Mutating a minibinder against a YkgJ family cysteine cluster protein

Target, an Asgard group YkgJ family cysteine cluster protein, or possibly one domain of it: MKSVSLGGVCADFTCAICCKDTKMMLSLDDIEKIEKLEYKKNDFCFLDEDGYFKLCNINGNCFFLVDNKCQIYADRPQGCKFYPIIFDLDLNKASLDNDCPLIHTISEKTLQSFTKDLKKFVRSLLREKAND

Starting binder, 87 residues: NSEEEIKKVLKVLSKILKEVVEEMKAEGKKLDPAEVFNLMFNRYLELMEEEDDIKESVIARNILSEAKKNFGPDQIPSLLEFLKSLQ

Predicted structure:
Amino acid sequence: MKSVSLGGVCADFTCAICCKDTKMMLSLDDIEKIEKLEYKKNDFCFLDEDGYFKLCNINGNCFFLVDNKCQIYADRPQGCKFYPIIFDLDLNKASLDNDCPLIHTISEKTLQSFTKDLKKFVRSLLREKAND
Amino acid sequence: NSEEEIKKVLKVLSKILKEVVEEMKAEGKKLDPAEVFNLMFNRYLELMEEEDDIKESVIARNILSEAKKNFGPDQIPSLLEFLKSLQ
Repeated sequence: MKSVSLGGVCADFTCAICCKDTKMMLSLDDIEKIEKLEYKKNDFCFLDEDGYFKLCNINGNCFFLVDNKCQIYADRPQGCKFYPIIFDLDLNKASLDNDCPLIHTISEKTLQSFTKDLKKFVRSLLREKAND
Repeated sequence: NSEEEIKKVLKVLSKILKEVVEEMKAEGKKLDPAEVFNLMFNRYLELMEEEDDIKESVIARNILSEAKKNFGPDQIPSLLEFLKSLQ
């Protein structure tokens, strides 16, 4: 799947906005990759009321946000690699999170080039949704 | 999230349920709700991949999750008849 490139700004100056009060969903593949980094599943994710796995927050910050840096930046969950590109369910296409100050660096053409990969990712989340 | 979208999804799910029930009966399997609804959703996603409409897939997932909570094995035949009546 594609990932968003912001010209290294996030890698060099760790933008923390995507990590504040995160609602990021995790695929089972995301969870497995993070566990291989020696993290415990129950420390970094939880199952929400609707059966989706989500990143945990600690005091309003993503579990992995330490000193304004993502501790797993190179191995970020797939949704974090798409960010600030998110899926708009009503329009059935890629959209931009207006909370990110870097969205103006992303052209409409580039944005819509992610729609197919976002749909594939969302379908995997729907398939992996926990059953009651 | 129109009534029209829900009716479209229910029509597809009704066809899928009929097929899953027929296949499981032909194999001599009991109609275990967990197995029935999981097979239905996987088949729904296979059929709807070309439709490219994620909202309809979310609606289908929600319908099947509710059905799984509310229907036991003895109730699967009644569910099939109800869905057929919506066509």

No experiment was done; every structure and every effect on binding was predicted by a model.

The site lay along the target's C-terminal helix, from Lys119 to Asn131, and took in the terminal Asp132 and a neighbouring stretch of strand and loop from Phe87 to Asn92. It mixed nonpolar side chains, such as Leu89, Val122 and Leu126, with the basic Lys119, Arg123, Arg127 and Lys129. The binder faced it with its second and third helices and the loop between them.

1. Glutamate in place of Lys55, in the binder's third helix, had an unfavorable predicted effect on binding compared with the starting design. The lysine had formed a salt bridge with the target's Asp90, and the mutation put two negative charges side by side. Repulsion probably outweighed the new packing of binder Phe41 and Leu45 against target Arg127 and Arg123, respectively.

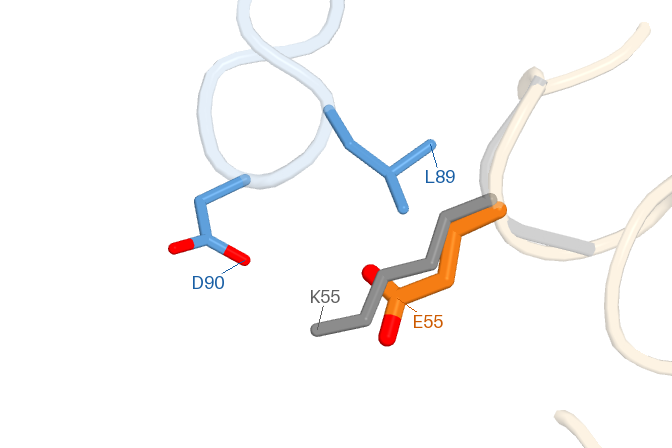
Glutamate (orange) in place of Lys55 (gray), with the target's Leu89 and Asp90 in blue. These views use one predicted model apiece and draw its polar contacts as dashes; the text goes by what most predictions agree on, which may be fewer bonds.

2. Relative to the starting design, glutamate in place of Ser57, also in the third helix, was predicted to favor complex formation. The serine had only grazed the target's Leu126, whereas the glutamate lay against target Arg123 and formed a salt bridge with it. Binder Arg61 also gained packing against Leu126. A side chain long enough to reach Arg123 seems to have helped, and the mutation was carried forward.

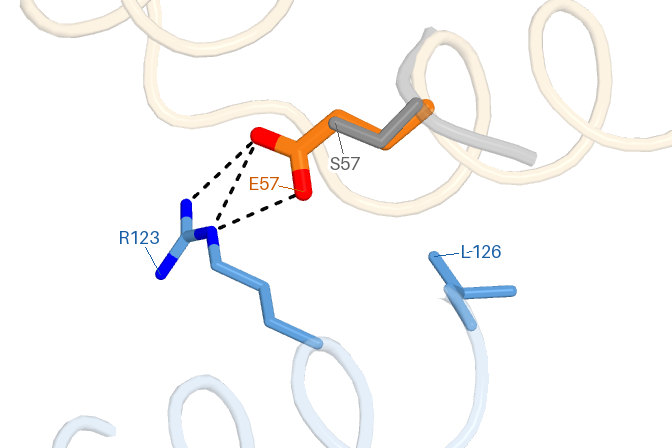
Glutamate in place of Ser57, with the target's Arg123 and Leu126.

3. Glutamate in place of Lys55, now on the Glu57 background, was a large loss for predicted binding. The model could not place this mutant reliably on the target, so there were no new contacts to read. The likely cause was again the charge reversal at a residue that had paired with target Asp90.

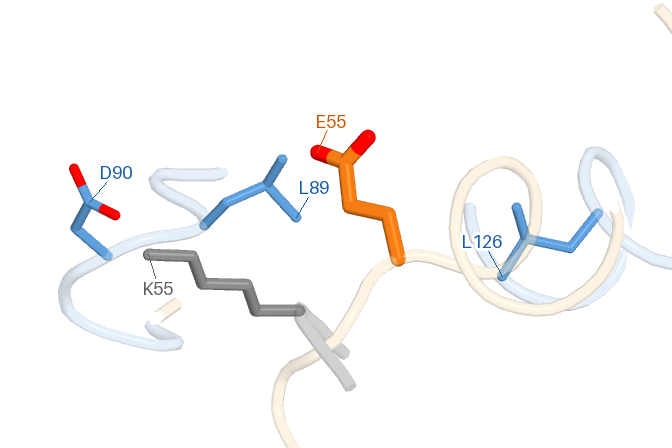
Glutamate in place of Lys55, laid onto the earlier design's pose, with target Leu89, Asp90 and Leu126.

4. With glutamine in place of Asp52, in the binder's loop, the mutant was modelled as a far worse binder than the best design so far. The backbone hydrogen bonds to target Asn92 and Lys119 survived, as did the packing against Lys119, but the salt bridges to Lys119 and Arg123 were gone. Binder Lys68 also lost contact with target Asn131. A neutral amide apparently could not stand in for a carboxylate between two basic residues.

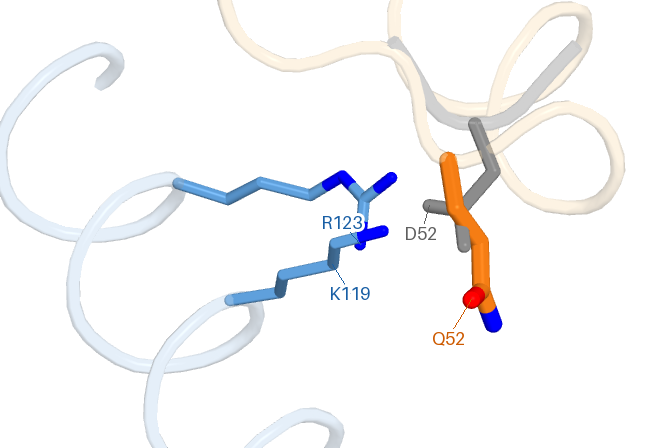
Glutamine in place of Asp52, with the target's Lys119 and Arg123.

5. For alanine in place of Ile54, early in the third helix, the computed outcome was strongly negative for binding. The isoleucine had nestled among target Phe87, Leu89, Lys119, Val122 and Arg123, with a backbone hydrogen bond to Asn92. The mutant gave no trustworthy arrangement of the complex. Presumably a methyl group was too small to fill the space between the two parts of the site.

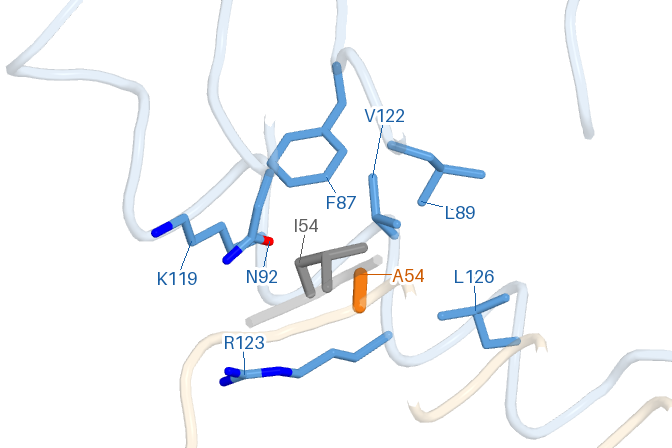
Alanine in place of Ile54, with target Phe87, Leu89, Asn92, Lys119, Val122, Arg123 and Leu126.

6. Modelling glutamine in place of Leu45, in the second helix, suggested poorer binding. The leucine had rested against target Arg127, while the glutamine only brushed that residue and Arg123. Binder Met48 and Glu49 picked up contacts with Arg123, but binder Lys68 and Lys69 lost their packing against target Asn131 and Asp132. Arginine has a nonpolar stem, which leucine's shape and hydrophobicity probably suited better.

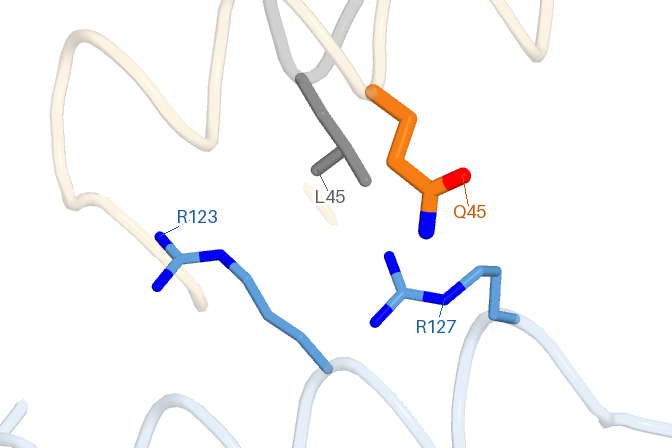
Glutamine in place of Leu45, with the target's Arg123 and Arg127.

7. Tyrosine in place of Phe41, a turn earlier in the same helix, had a very unfavorable predicted effect on binding. The phenyl ring had lain against target Leu126 and Arg127, and the mutant could not be positioned with any confidence. The only addition was a hydroxyl, which may have been hard to accommodate there.

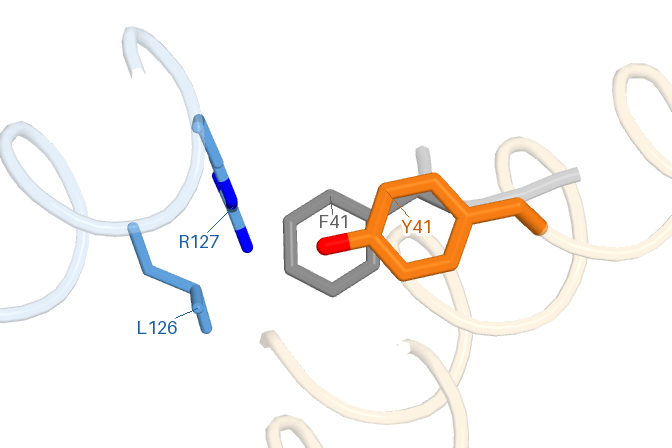
Tyrosine in place of Phe41, with the target's Leu126 and Arg127.

8. Relative to the best design so far, glutamate in place of Asp52 was predicted to disfavor complex formation. It kept the backbone hydrogen bonds and the packing and salt bridge with target Lys119, but lost the bridge to Arg123. The penalty was smaller than with glutamine, suggesting that the charge mattered and that the shorter aspartate placed it better for both partners.

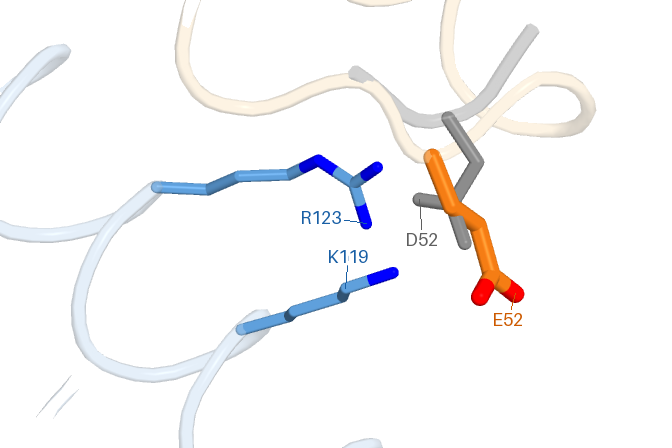
Glutamate in place of Asp52, with the target's Lys119 and Arg123.

9. Phenylalanine in place of Asp52 was a large loss for modelled binding. No dependable structure of the complex emerged. A bulky, uncharged ring cannot form the aspartate's salt bridges to target Lys119 and Arg123, which was probably much of the trouble.

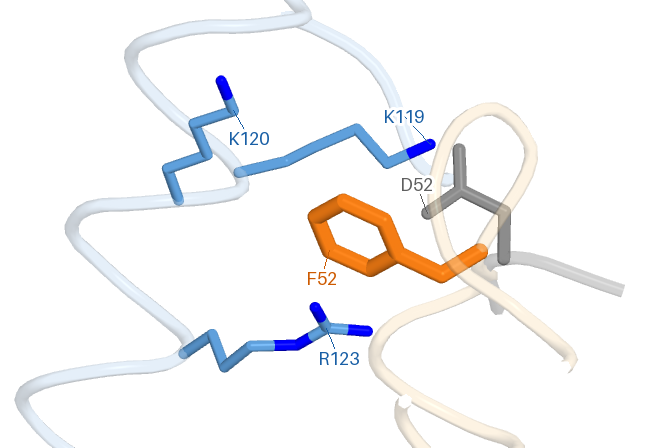
Phenylalanine in place of Asp52, with the target's Lys119, Lys120 and Arg123.

10. With methionine in place of Glu57, the mutant was predicted to bind about as well as the best design so far. Methionine still lay against target Arg123, though without a salt bridge, and binder Ile54 lost its own contact with that arginine. This suggested that reach and packing could serve at position 57 even without a charge. Glu57 was retained.

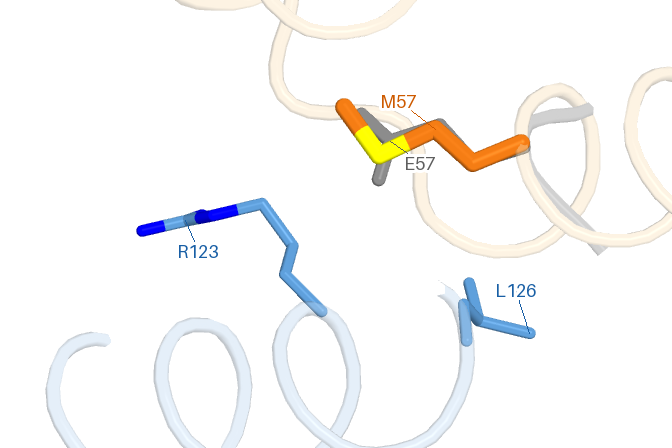
Methionine in place of Glu57, with the target's Arg123 and Leu126.

11. For leucine in place of Arg61, in the third helix, the computed outcome was positive for binding. The arginine had packed against target Leu126 and Lys129 and hydrogen bonded to their backbone. Leucine gave up those bonds, kept the packing and extended it to Ala130. Binder Phe41 also reached Ala130, and binder Asn62 gained a hydrogen bond to Lys129, while binder Ile54, Lys68 and Lys69 lost packing against target Val122, Asn131 and Asp132, respectively. A compact nonpolar side chain plausibly suited this basic helix better than another positive charge. The mutation was carried forward with Glu57.

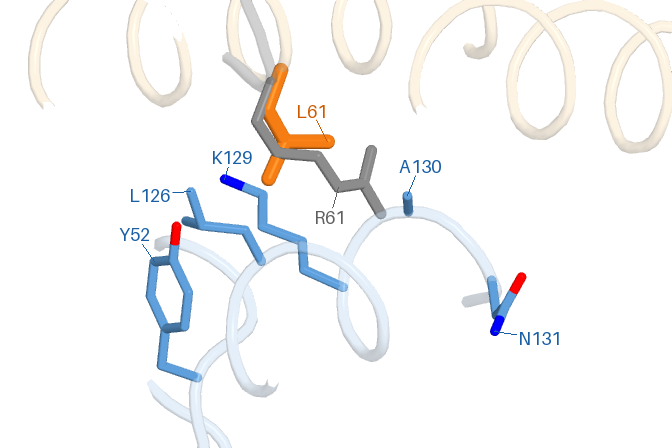
Leucine in place of Arg61, with the target's Tyr52, Leu126, Lys129, Ala130 and Asn131.

12. Modelling leucine in place of Ile59, in the third helix, suggested better binding. Neither residue made a lasting contact with the target, so the contacts did not explain the gain. Leucine generally suits a helix better than the beta-branched isoleucine, and an effect on the binder's own fold was one possibility. Leu59 joined Glu57 and Leu61 in the best design so far.

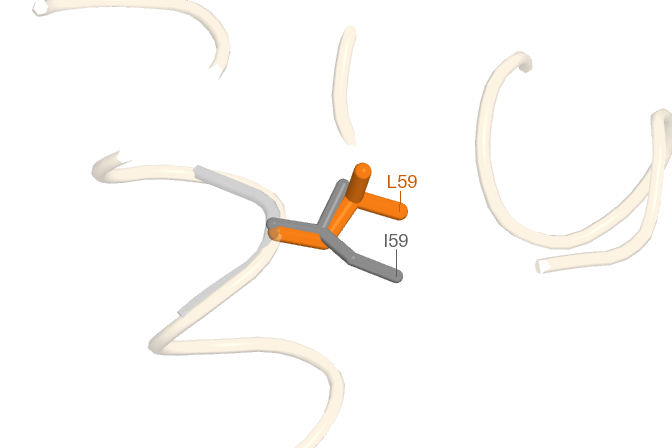
Leucine in place of Ile59, with no target residue near enough to draw.

13. Glutamine in place of Met48, in the second helix, had essentially no predicted effect on binding. Neither side chain engaged the target consistently, which may be why the added polarity made so little difference. Met48 stayed.

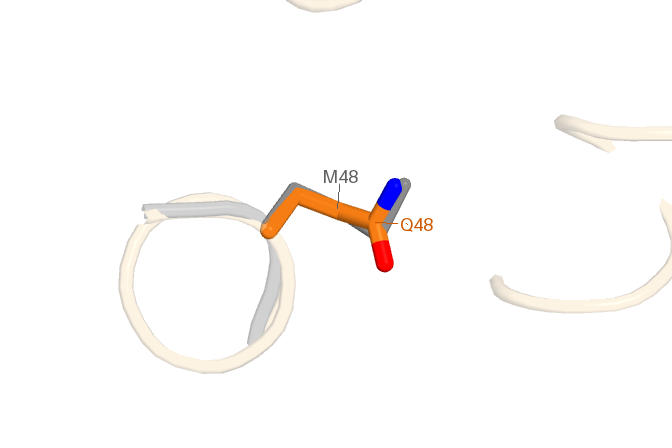
Glutamine in place of Met48, with no target residue close enough to show.

14. Relative to the best design so far, phenylalanine in place of Leu45 was predicted to disfavor complex formation strongly. The ring lay against target Arg127, as the leucine had. Binder Glu49 gained a salt bridge to that arginine, and binder Lys68 lost its hydrogen bond to the backbone of target Asp132. These changes hardly accounted for so large a penalty, but together with the glutamine mutant they suggested that both size and hydrophobicity mattered here.

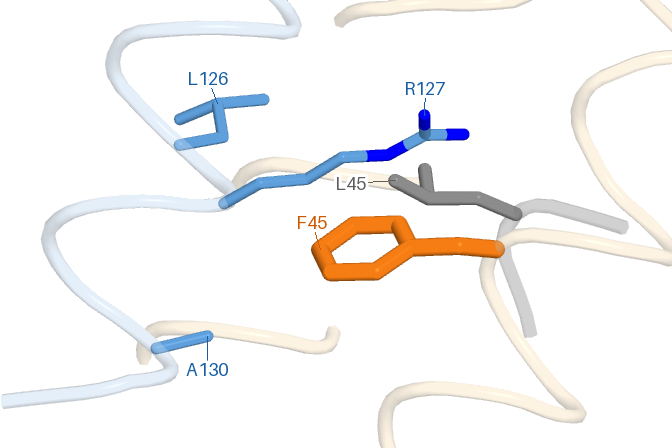
Phenylalanine in place of Leu45, with the target's Leu126, Arg127 and Ala130.

15. Lysine in place of Glu22, in the first helix, was roughly neutral for predicted binding. The position had no persistent partner on the target before or after, so the charge reversal presumably had little to disturb. It was not adopted.

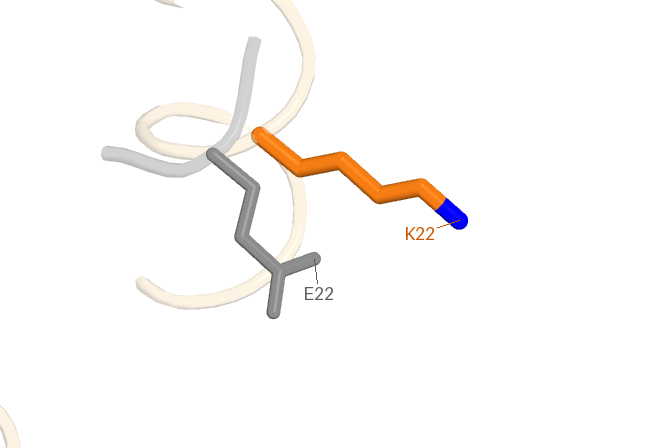
Lysine in place of Glu22, with the target too distant to draw.

16. With tyrosine in place of Leu17, also in the first helix, the mutant was modelled as about as good a binder as the best design so far. Both residues stayed out of steady contact with the target, and the binder appeared to tolerate the larger ring. Leu17 was kept.

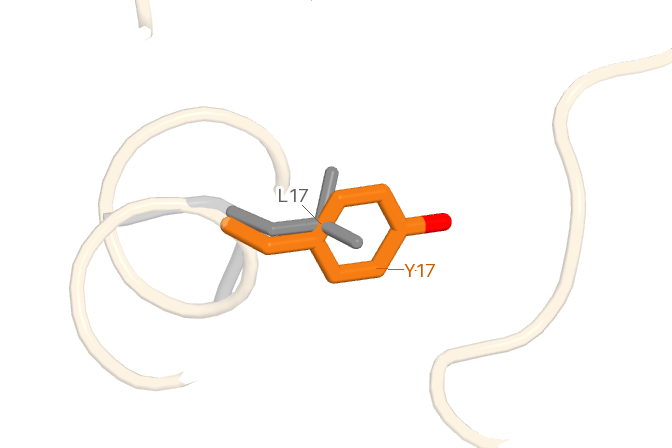
Tyrosine in place of Leu17, with no target residue within drawing range.

17. For tyrosine in place of Phe41, now alongside Leu59 and Leu61, the computed outcome was again strongly negative for binding. This time the complex could be modelled, and the tyrosine met the same target residues as the phenylalanine: Leu126, Arg127 and Ala130. The contacts therefore left the loss unexplained. A cost for partly burying the hydroxyl would fit both tyrosine mutants.

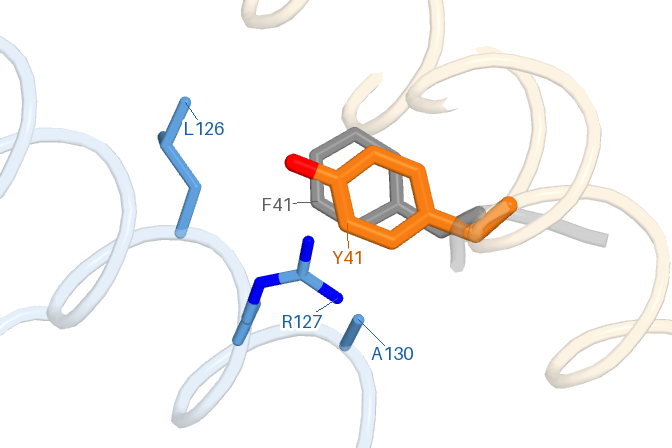
Tyrosine in place of Phe41, with the target's Leu126, Arg127 and Ala130.

18. Modelling tyrosine in place of Asp52 suggested much poorer binding. The tyrosine preserved the backbone hydrogen bonds and leaned on target Lys119 and Arg123, and binder Leu45 gained packing and a backbone hydrogen bond with Arg123. Both salt bridges disappeared, however, and the extra contact seemed a poor exchange for the charge.

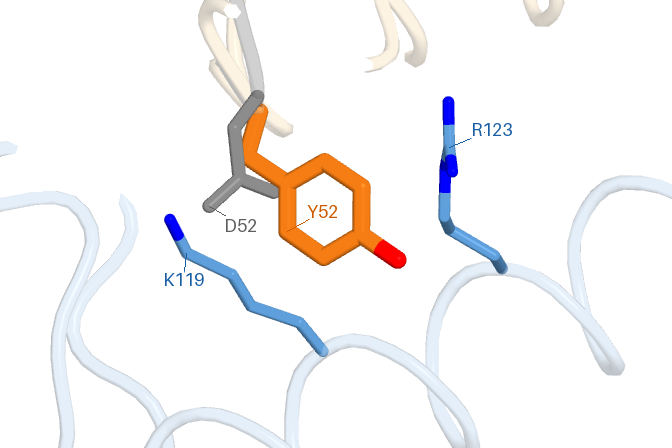
Tyrosine in place of Asp52, with the target's Lys119 and Arg123.

19. Tryptophan in place of Asn42, in the second helix, had a very unfavorable predicted effect on binding. In the best design so far the asparagine only skimmed target Arg127, whereas the tryptophan packed against it. That added contact did not explain the result; the indole may simply have been too bulky for the position. Asn42 was retained.

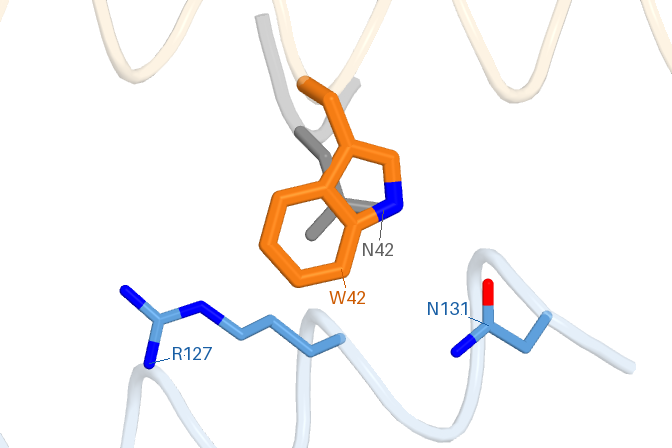
Tryptophan in place of Asn42, with the target's Arg127 and Asn131.

The best design overall was mutant 12, with glutamate in place of Ser57, leucine in place of Ile59 and leucine in place of Arg61. It was predicted to bind far better than the starting design, and its interface was modelled with confidence.

Final binder: NSEEEIKKVLKVLSKILKEVVEEMKAEGKKLDPAEVFNLMFNRYLELMEEEDDIKEEVLALNILSEAKKNFGPDQIPSLLEFLKSLQ

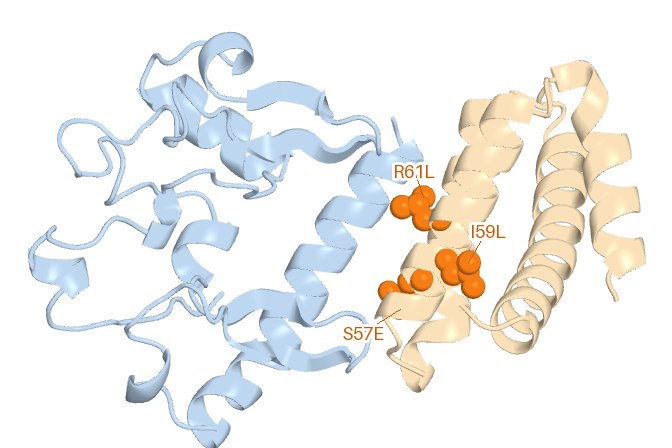
The whole final complex, with the target in pale blue, the binder in pale orange and the side chains that differ from the start as orange spheres.

At the heart of the interface, the predictions favored a short acid and a branched hydrophobe. Binder Asp52 bridged target Lys119 and Arg123, and binder Ile54 filled the space beside target Phe87, Leu89 and Val122. Next to them, the preference was for lysine at binder position 55, opposite target Asp90, and for a side chain at 57 long enough to reach target Arg123, with glutamate and methionine serving about equally.

Along the target's helix from Leu126 to Ala130, the predictions favored nonpolar side chains of particular sizes: phenylalanine at binder position 41 and leucine at 45 and 61. Binder Val58 also lay against this surface, though it was never varied. Away from the interface, leucine was preferred to isoleucine at 59, while the mutations at 17, 22 and 48 made little difference. The predictions argued against an acid at 55, a longer or uncharged residue at 52, alanine at 54, added polarity at 41 or 45, and large aromatic rings at 42 or 45.